# Tuning a minibinder against a phosphohexomutase domain

The target is a Marinimicrobia protein containing an alpha-D-phosphohexomutase alpha/beta/alpha domain: MLIRSISGVRGLVKTDLLPKTCAAYAAGVHAMPPDGVIMIGRDSRPSGEQLSDAMVEILLNYGRDVISLGIVPTPRVQFMVERTDAVAGVVITASHNPIEWNGLKFIRGDGTFFPI

The starting binder has 64 residues: MERLPLDDKIDPRELYRFLREVGFFDDGADVVIYRSDGGPPVPLRDPARDDVDDAEAVVEPAPR

Backbone model:
Amino acid sequence: MLIRSISGVRGLVKTDLLPKTCAAYAAGVHAMPPDGVIMIGRDSRPSGEQLSDAMVEILLNYGRDVISLGIVPTPRVQFMVERTDAVAGVVITASHNPIEWNGLKFIRGDGTFFPI
Amino acid sequence: MERLPLDDKIDPRELYRFLREVGFFDDGADVVIYRSDGGPPVPLRDPARDDVDDAEAVVEPAPR
Repeated sequence: MLIRSISGVRGLVKTDLLPKTCAAYAAGVHAMPPDGVIMIGRDSRPSGEQLSDAMVEILLNYGRDVISLGIVPTPRVQFMVERTDAVAGVVITASHNPIEWNGLKFIRGDGTFFPI
Repeated sequence: MERLPLDDKIDPRELYRFLREVGFFDDGADVVIYRSDGGPPVPLRDPARDDVDDAEAVVEPAPR
């Protein structure tokens, strides 16, 4: 089951937050902001790399260039989106949840969070 | 500090310069540009840190 909040979604990586689930959210991110670059960052959870790759693949298929910031804190992703012409950002993180969890946070072009 | 434009083609040198200016590489970040035009990904890692402090690995590449 996916847990939704104001700033994003979380779920178990084995059953709920799958690569195909993240690809669907990436398609949603593509549909909302104007044309432009999308940035992605993540925390150090092992599941994050595969989820990031799935999101990048879908965004590229829609014709969006993507800048992956790698493993960085959430505020640094917000800073980069705010200080560049990137039109949106995604952070793949589940804060303090157990390692079996991950999540997605969505960032507007001005650096604030938005719900999907 | 000025905003970084991200036009149709992201300039890797300008992005690297911006990332260095804001201290991104001090934390060991591995940045990659993914291009929708079918070109290969462009990694912007901190090459000097990976190659044992070749301080000019990006600014002064081997000329040949």

The site includes a target strand (V66, I67, S68), which pairs with a binder strand, and the nonpolar side chains of V37, V56 and L60. Nearby, a target helix carries R76, F79, M80 and R83 and leads into a loop at T84, D85 and A86.

All structures and effects here are model predictions, untested by experiment. Each round applies one or two swaps to the parent, the best binder so far.

## Round 1: L6→V and Y34→I

Binder L6, in a loop, nestles against target V37, I67 and T84 to A86. Y34, on the binder strand, lies against target V56, L60, V66 and S68. With both swaps, binding is expected to decrease. V6 no longer reaches V37, and I34 keeps its backbone pairing but loses packing with V66 and S68. Both smaller side chains probably leave surface uncovered.

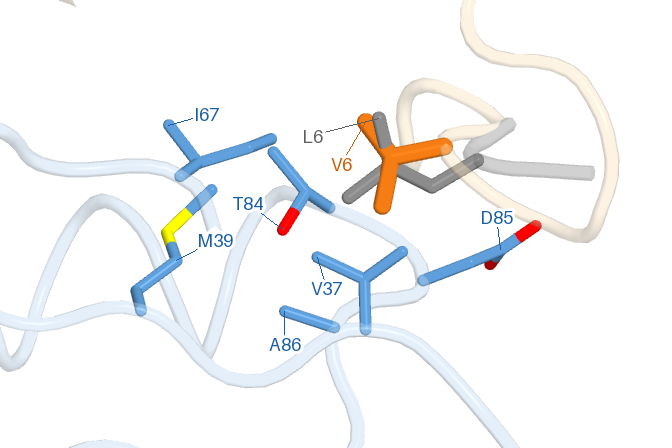
L6→V near target V37, I67 and T84, with the old side chain gray, the new one orange and target residues blue. Here and below, any dashes link polar atoms that lie close in one sampled model; a bond that most other predictions lack is treated as absent in the text.

## Round 2: L6→A and F24→L

L6 shrinks further, while binder loop residue F24, which contacts target L69, V72, R76 and M80, loses its ring. Affinity is estimated to be lower than the parent's. A6 touches only D85, L24 touches only R76, and binder L4 loses its backbone hydrogen bonds to target R83 and D85. Removing nonpolar bulk may also loosen the neighbouring backbone.

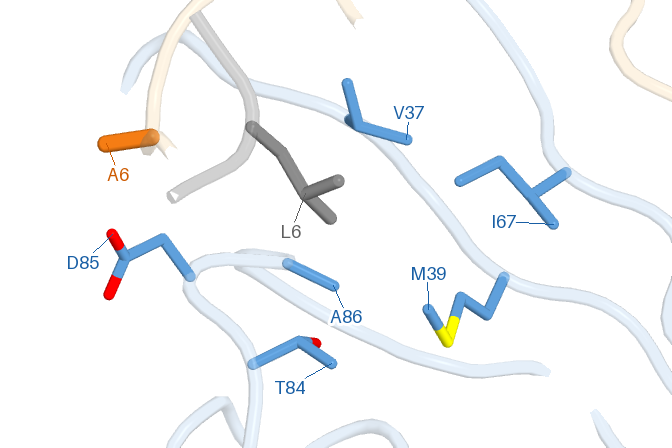
L6→A beside target V37, I67, T84 and D85.

## Round 3: V32→I and V52→S

Binder V32 pairs with target S68 through its backbone, while V52 has no lasting target contact. Against the parent, the prediction is a tie. I32 preserves the pairing, as suits another strand-friendly residue, and S52 stays out of the interface.

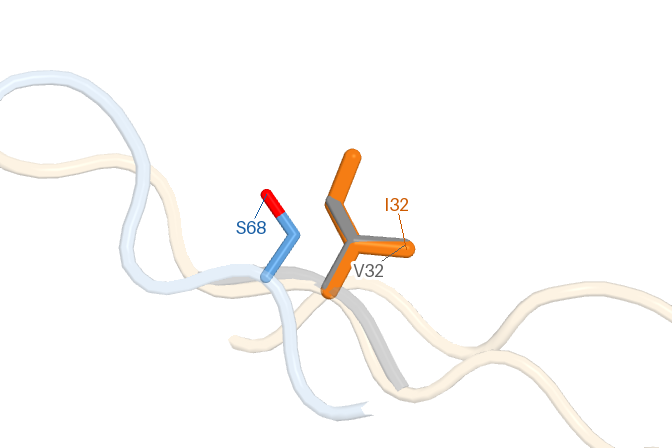
V32→I beside target S68.

## Round 4: L6→F and D30→S

L6 becomes aromatic, and binder loop residue D30, which grazes target S68 to G70, loses its charge. Per the model, affinity probably does not change. F6 keeps leucine's partners and adds target M39, while S30 forms a backbone hydrogen bond with G70. There appears to be room for a ring, but added contacts do not guarantee a gain.

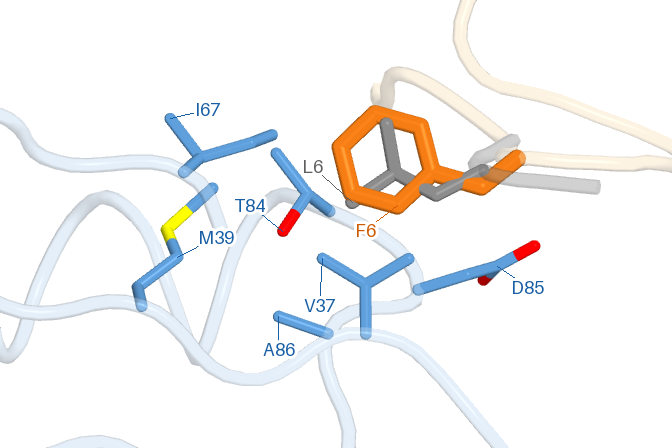
L6→F among target V37, M39, I67 and T84.

## Round 5: R3→Y and V31→A

In the binder's N-terminal loop, R3 forms a salt bridge with target D85, rests on R83 and hydrogen-bonds to the backbone of E82 and T84. On the binder strand, V31 touches target L69. Once both swaps are in, binding is expected to increase, and this variant becomes the parent.

Y3 lies across R83, T84 and D85 and hydrogen-bonds to D85, while A31 only brushes S68. Binder L6 gains a backbone bond to D85. A broad ring may suit this loop better than an exposed salt bridge, though either swap could be responsible.

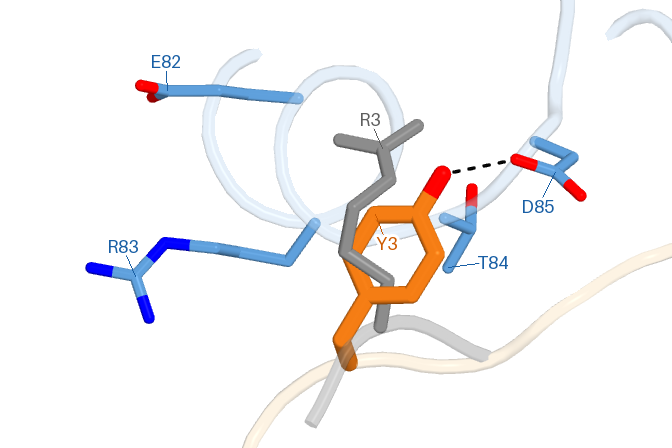
R3→Y along target E82, R83, T84 and D85.

## Round 6: Y3→E and D7→I

Y3, spread over target R83 to D85, becomes acidic, while binder D7 gives up a negative charge that sits close to D85. Estimated affinity falls below the parent's. I7 finds target V37, T84 and D85, but E3 makes no stable contact and L4 loses its backbone bonds. Glutamate, lacking a ring and possibly repelled by D85, may cost more than isoleucine offers.

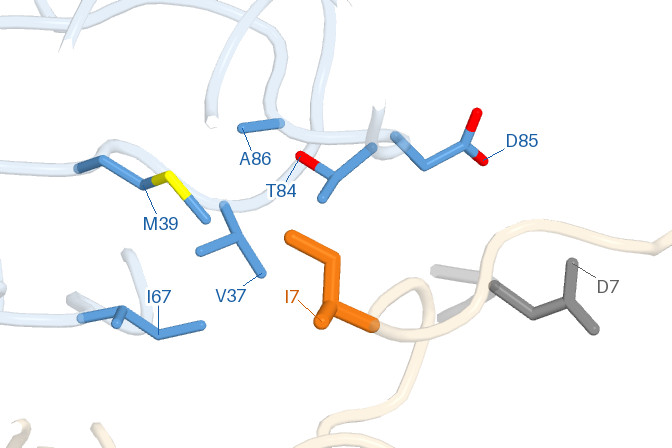
D7→I near target V37, T84 and D85, with the old binder overlaid on the new pose.

## Round 7: Y3→N and Y34→N

Both tyrosines become asparagine: Y3 on the target's R83 to D85 stretch, and Y34 on the patch around V56 and L60. The pair is predicted to be far worse than the parent. The binder shifts, N3 disengages and L4 again loses its bonds. N34 adds hydrogen bonds to target V66 and S68, but these apparently cannot make up for two missing rings.

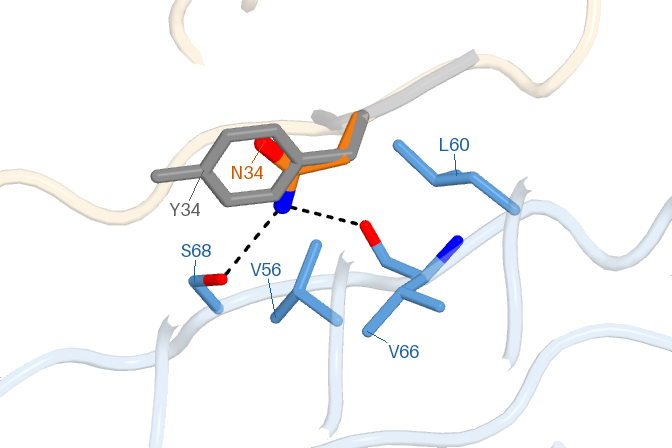
Y34→N beside target V56, L60, V66 and S68.

## Round 8: M1→E

The binder's first residue has no settled target contact in this parent. According to the model, M1→E probably leaves affinity unchanged. E1 only skims target R83, perhaps because a mobile chain end holds a charge pair poorly.

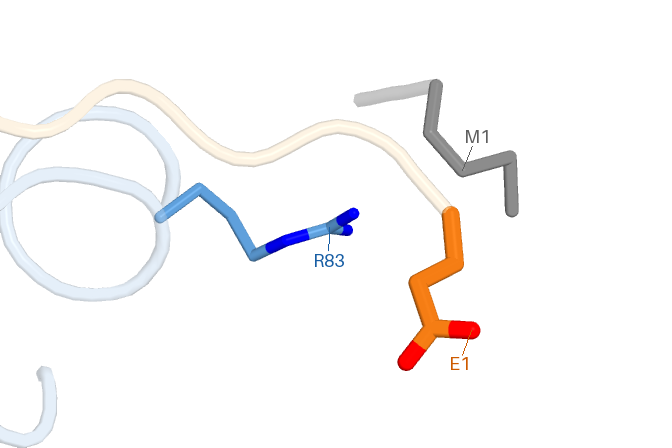
M1→E near target R83, with the old binder overlaid on the new pose.

## Round 9: I10→K and S36→Y

Both are binder loop residues. I10 rests on target V37 and I67, while S36 sits against L60, G63 and R64 and hydrogen-bonds to G63 and D65. With these swaps, binding is expected to weaken. K10 loses the nonpolar patch, a poor home for a charge. Y36 keeps the packing and a backbone bond to D65 but loses serine's side-chain bonds. Either loss could matter.

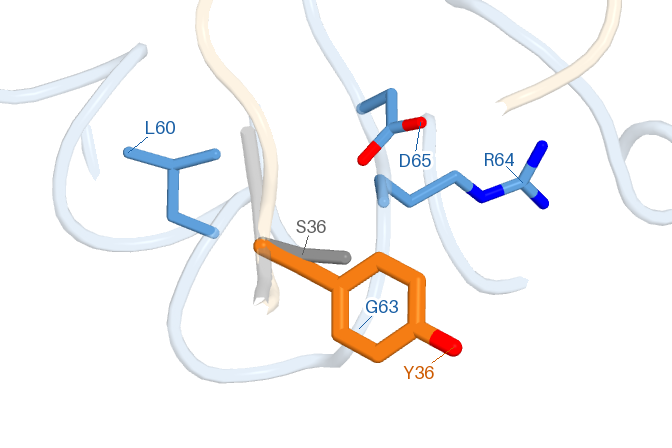
S36→Y beside target L60, G63, R64 and D65.

## Round 10: E2→Q

Binder E2 forms a salt bridge with target R83. The E2→Q variant's affinity is estimated to be close to the parent's. Neutral Q2 makes only glancing contact with R83, which suggests that the bridge contributes little.

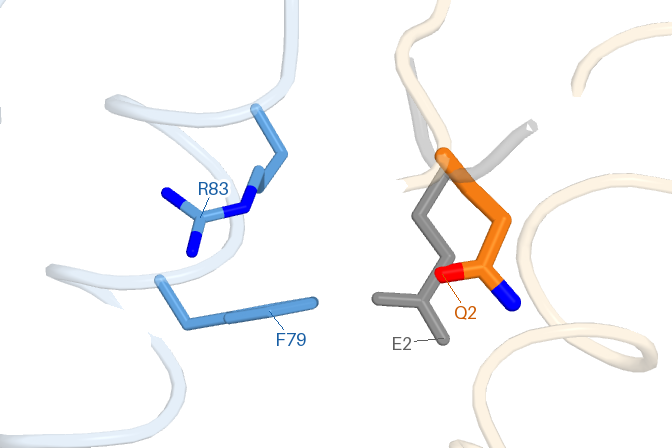
E2→Q near target F79 and R83.

## Round 11: A31→E and Y34→F

On the binder strand, A31, which brushes target S68, gains a charge. Y34, lying on target V56, L60, V66 and S68, loses its hydroxyl. The predicted result is far worse than the parent. The model cannot place the binder reliably, so there are no contacts to interpret. A charge beside the strand pairing could be disruptive, but the missing hydroxyl cannot be ruled out.

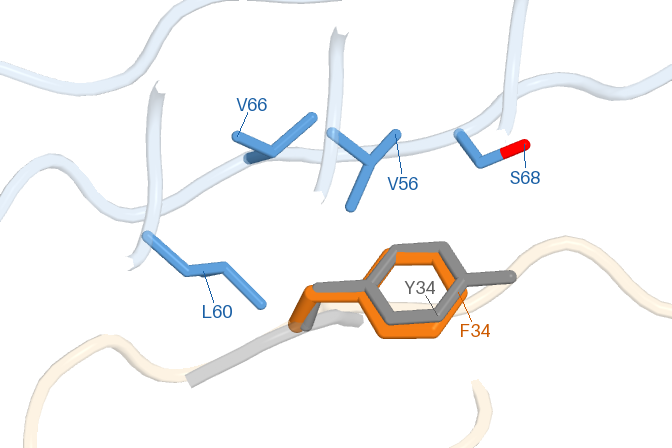
Y34→F with target V56, L60, V66 and S68.

## Round 12: V22→L and V32→T

V22, in the binder helix, leans on target F79, and V32 pairs with target S68. Per the model, these swaps probably lower affinity. L22 and T32 keep the same partners, so the contacts do not explain the drop.

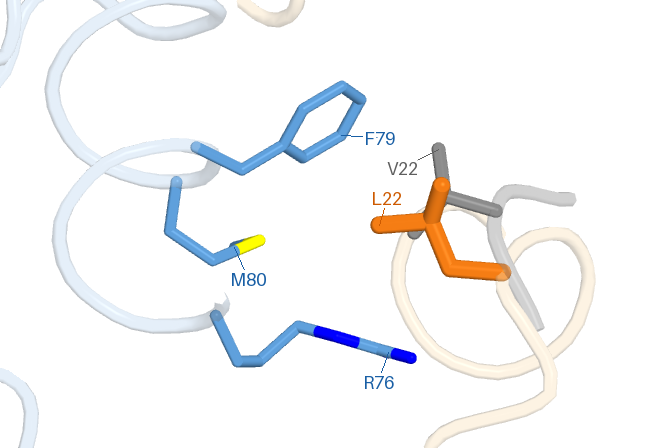
V22→L near target R76, F79 and M80.

## Round 13: F24→Y and V32→Y

F24 currently contacts target L69, V72 and R76, and V32 holds the backbone link to S68. With tyrosine at both positions, binding is expected to decrease. Y32 keeps the link. Y24 hydrogen-bonds to the backbone of L69, but of its packing partners only V72 remains. The hydroxyl may draw the ring out of a better position.

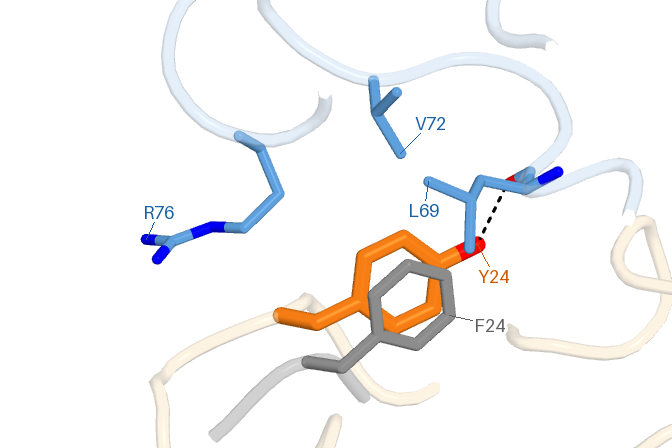
F24→Y beside target L69, V72 and R76.

## Round 14: P5→T and V32→I

Binder loop residue P5 lightly touches target D85, and V32 pairs with target S68. Affinity is estimated to be higher than the parent's, so both swaps carry forward.

T5 and I32 make the same contacts as before, but Y3 now bonds to the backbone of D85 instead of its side chain, and D7 no longer crowds that charge. Since V32→I was part of a tie in round 3, replacing proline may be what lets the loop settle, although neither swap is tested alone.

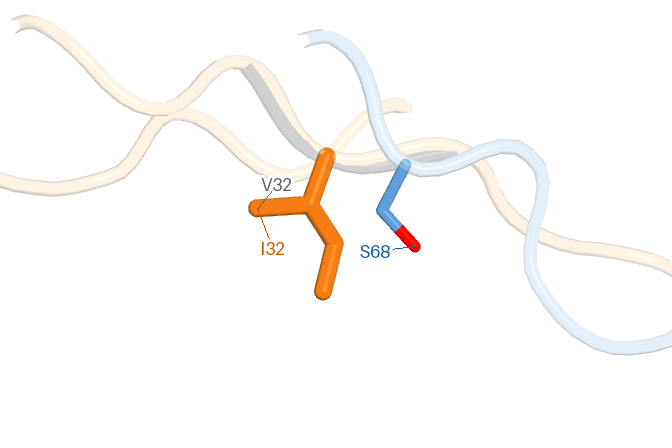
V32→I next to target S68.

## Round 15: E2→R and I10→A

E2, now only grazing target R83, reverses its charge, and I10, on target V37 and I67, is cut short. The prediction puts this pair behind the parent. R2 still grazes R83, A10 loses V37, and binder V22 and G23 lose backbone bonds to target R76. Thinner nonpolar packing is a plausible cause, perhaps compounded by repulsion between the arginines.

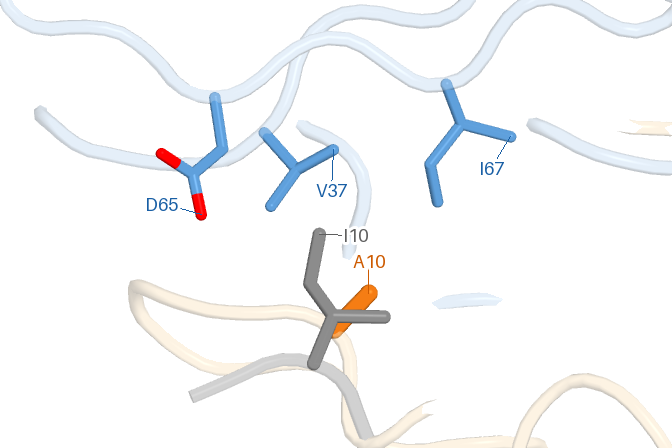
I10→A near target V37, D65 and I67.

## Round 16: E2→P

E2, with its light touch on target R83, is swapped alone. Per the model, E2→P probably boosts affinity, and the variant becomes the parent. The backbone of P2 hydrogen-bonds to R83. Proline restricts backbone rotation and may hold its carbonyl ready for this bond, an advantage glutamine and arginine lack.

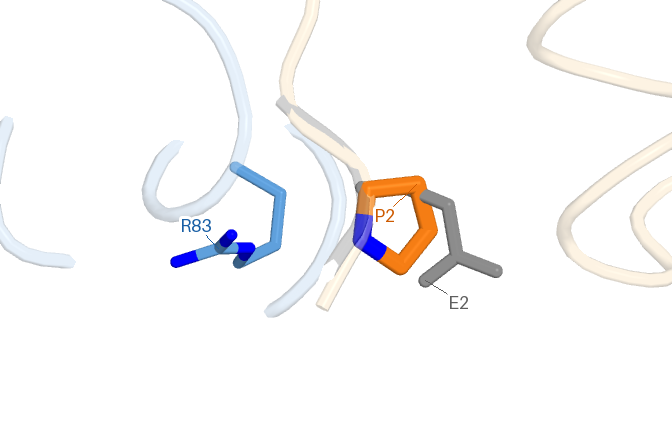
E2→P beside target R83.

## Round 17: L6→I and D27→P

L6 sits against target V37, I67, T84 and A86, while binder loop residue D27 forms a salt bridge with target R76. Once both are swapped, binding is expected to drop sharply. I6 loses I67 and A86, P27 makes no lasting contact, and binder F18 loses R83 and T84. Isoleucine branches closer to the backbone and may fit poorly, while proline removes the bridge and could distort its loop.

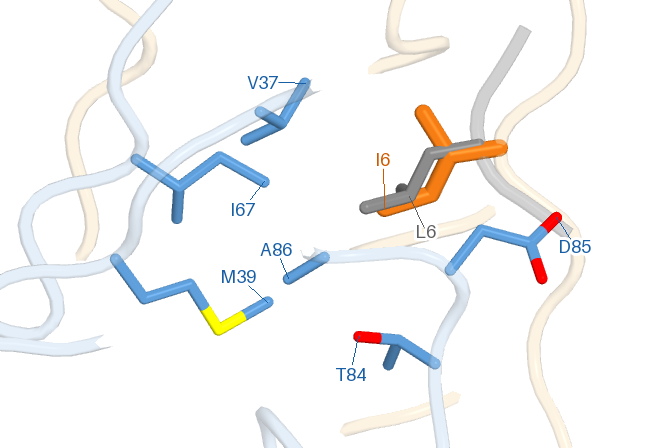
L6→I among target V37, I67, T84 and A86.

## Round 18: I32→S and R35→H

Binder I32 pairs with target S68, and R35, just past the strand, skims target L60 and D65. Estimated affinity is lower than the parent's. The contacts persist and offer no explanation, though serine may support the strand less well than isoleucine.

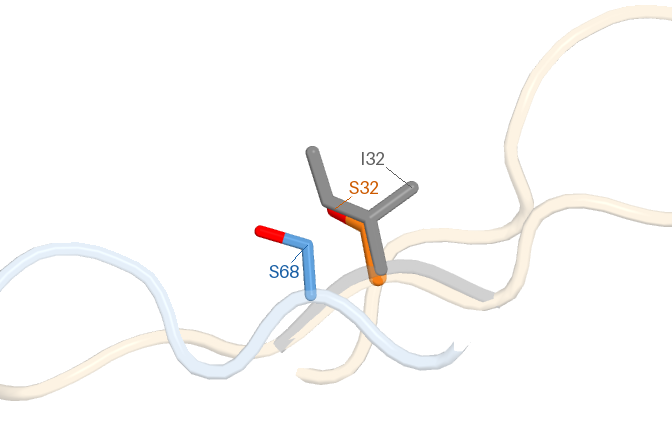
I32→S beside target S68.

## The resulting binder

The best design comes from round 16 and carries E2→P, R3→Y, P5→T, V31→A and V32→I. It is predicted to bind far better than the start, with a confidently modelled interface.

Final sequence: MPYLTLDDKIDPRELYRFLREVGFFDDGADAIIYRSDGGPPVPLRDPARDDVDDAEAVVEPAPR

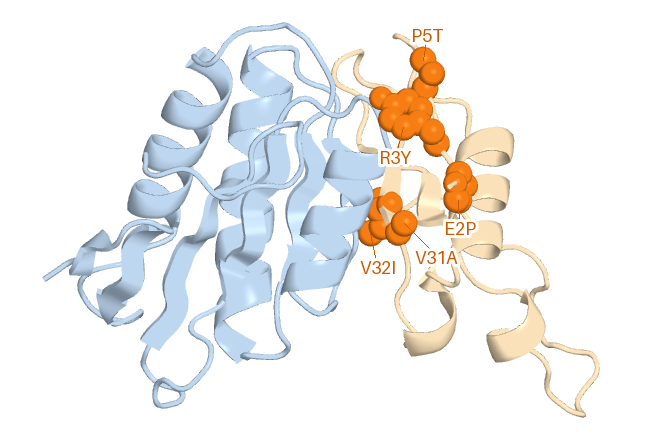
The final complex, with the target pale blue, the binder pale orange and the changed side chains as orange spheres.

## What this target wants

Along target R83 to D85, the predictions favor an N-terminal loop held by backbone hydrogen bonds, with proline at binder position 2, tyrosine at 3 and possibly threonine at 5. Only the proline's benefit is isolated, so most other preferences are inferred from paired swaps.

Around target V37 and I67, they favor substantial nonpolar side chains: leucine or perhaps phenylalanine at binder position 6, and isoleucine at 10. Binder F18, L19 and V22 cover the target helix, F24 fits between L69, V72 and R76, and acidic D27 meets R76. For pairing with target V66 to S68, the predictions favor isoleucine or valine at binder position 32 and tyrosine at 34, followed by a small, hydrogen-bonding serine at 36.

The swaps to avoid, on these predictions, shrink positions 6 or 10, put isoleucine at 6, replace Y3 with a small polar or acidic residue, or alter F24 or Y34. A charge at 10 or 31, proline at 27 and a hydroxyl-bearing residue at 32 also appear only in variants predicted to bind more weakly.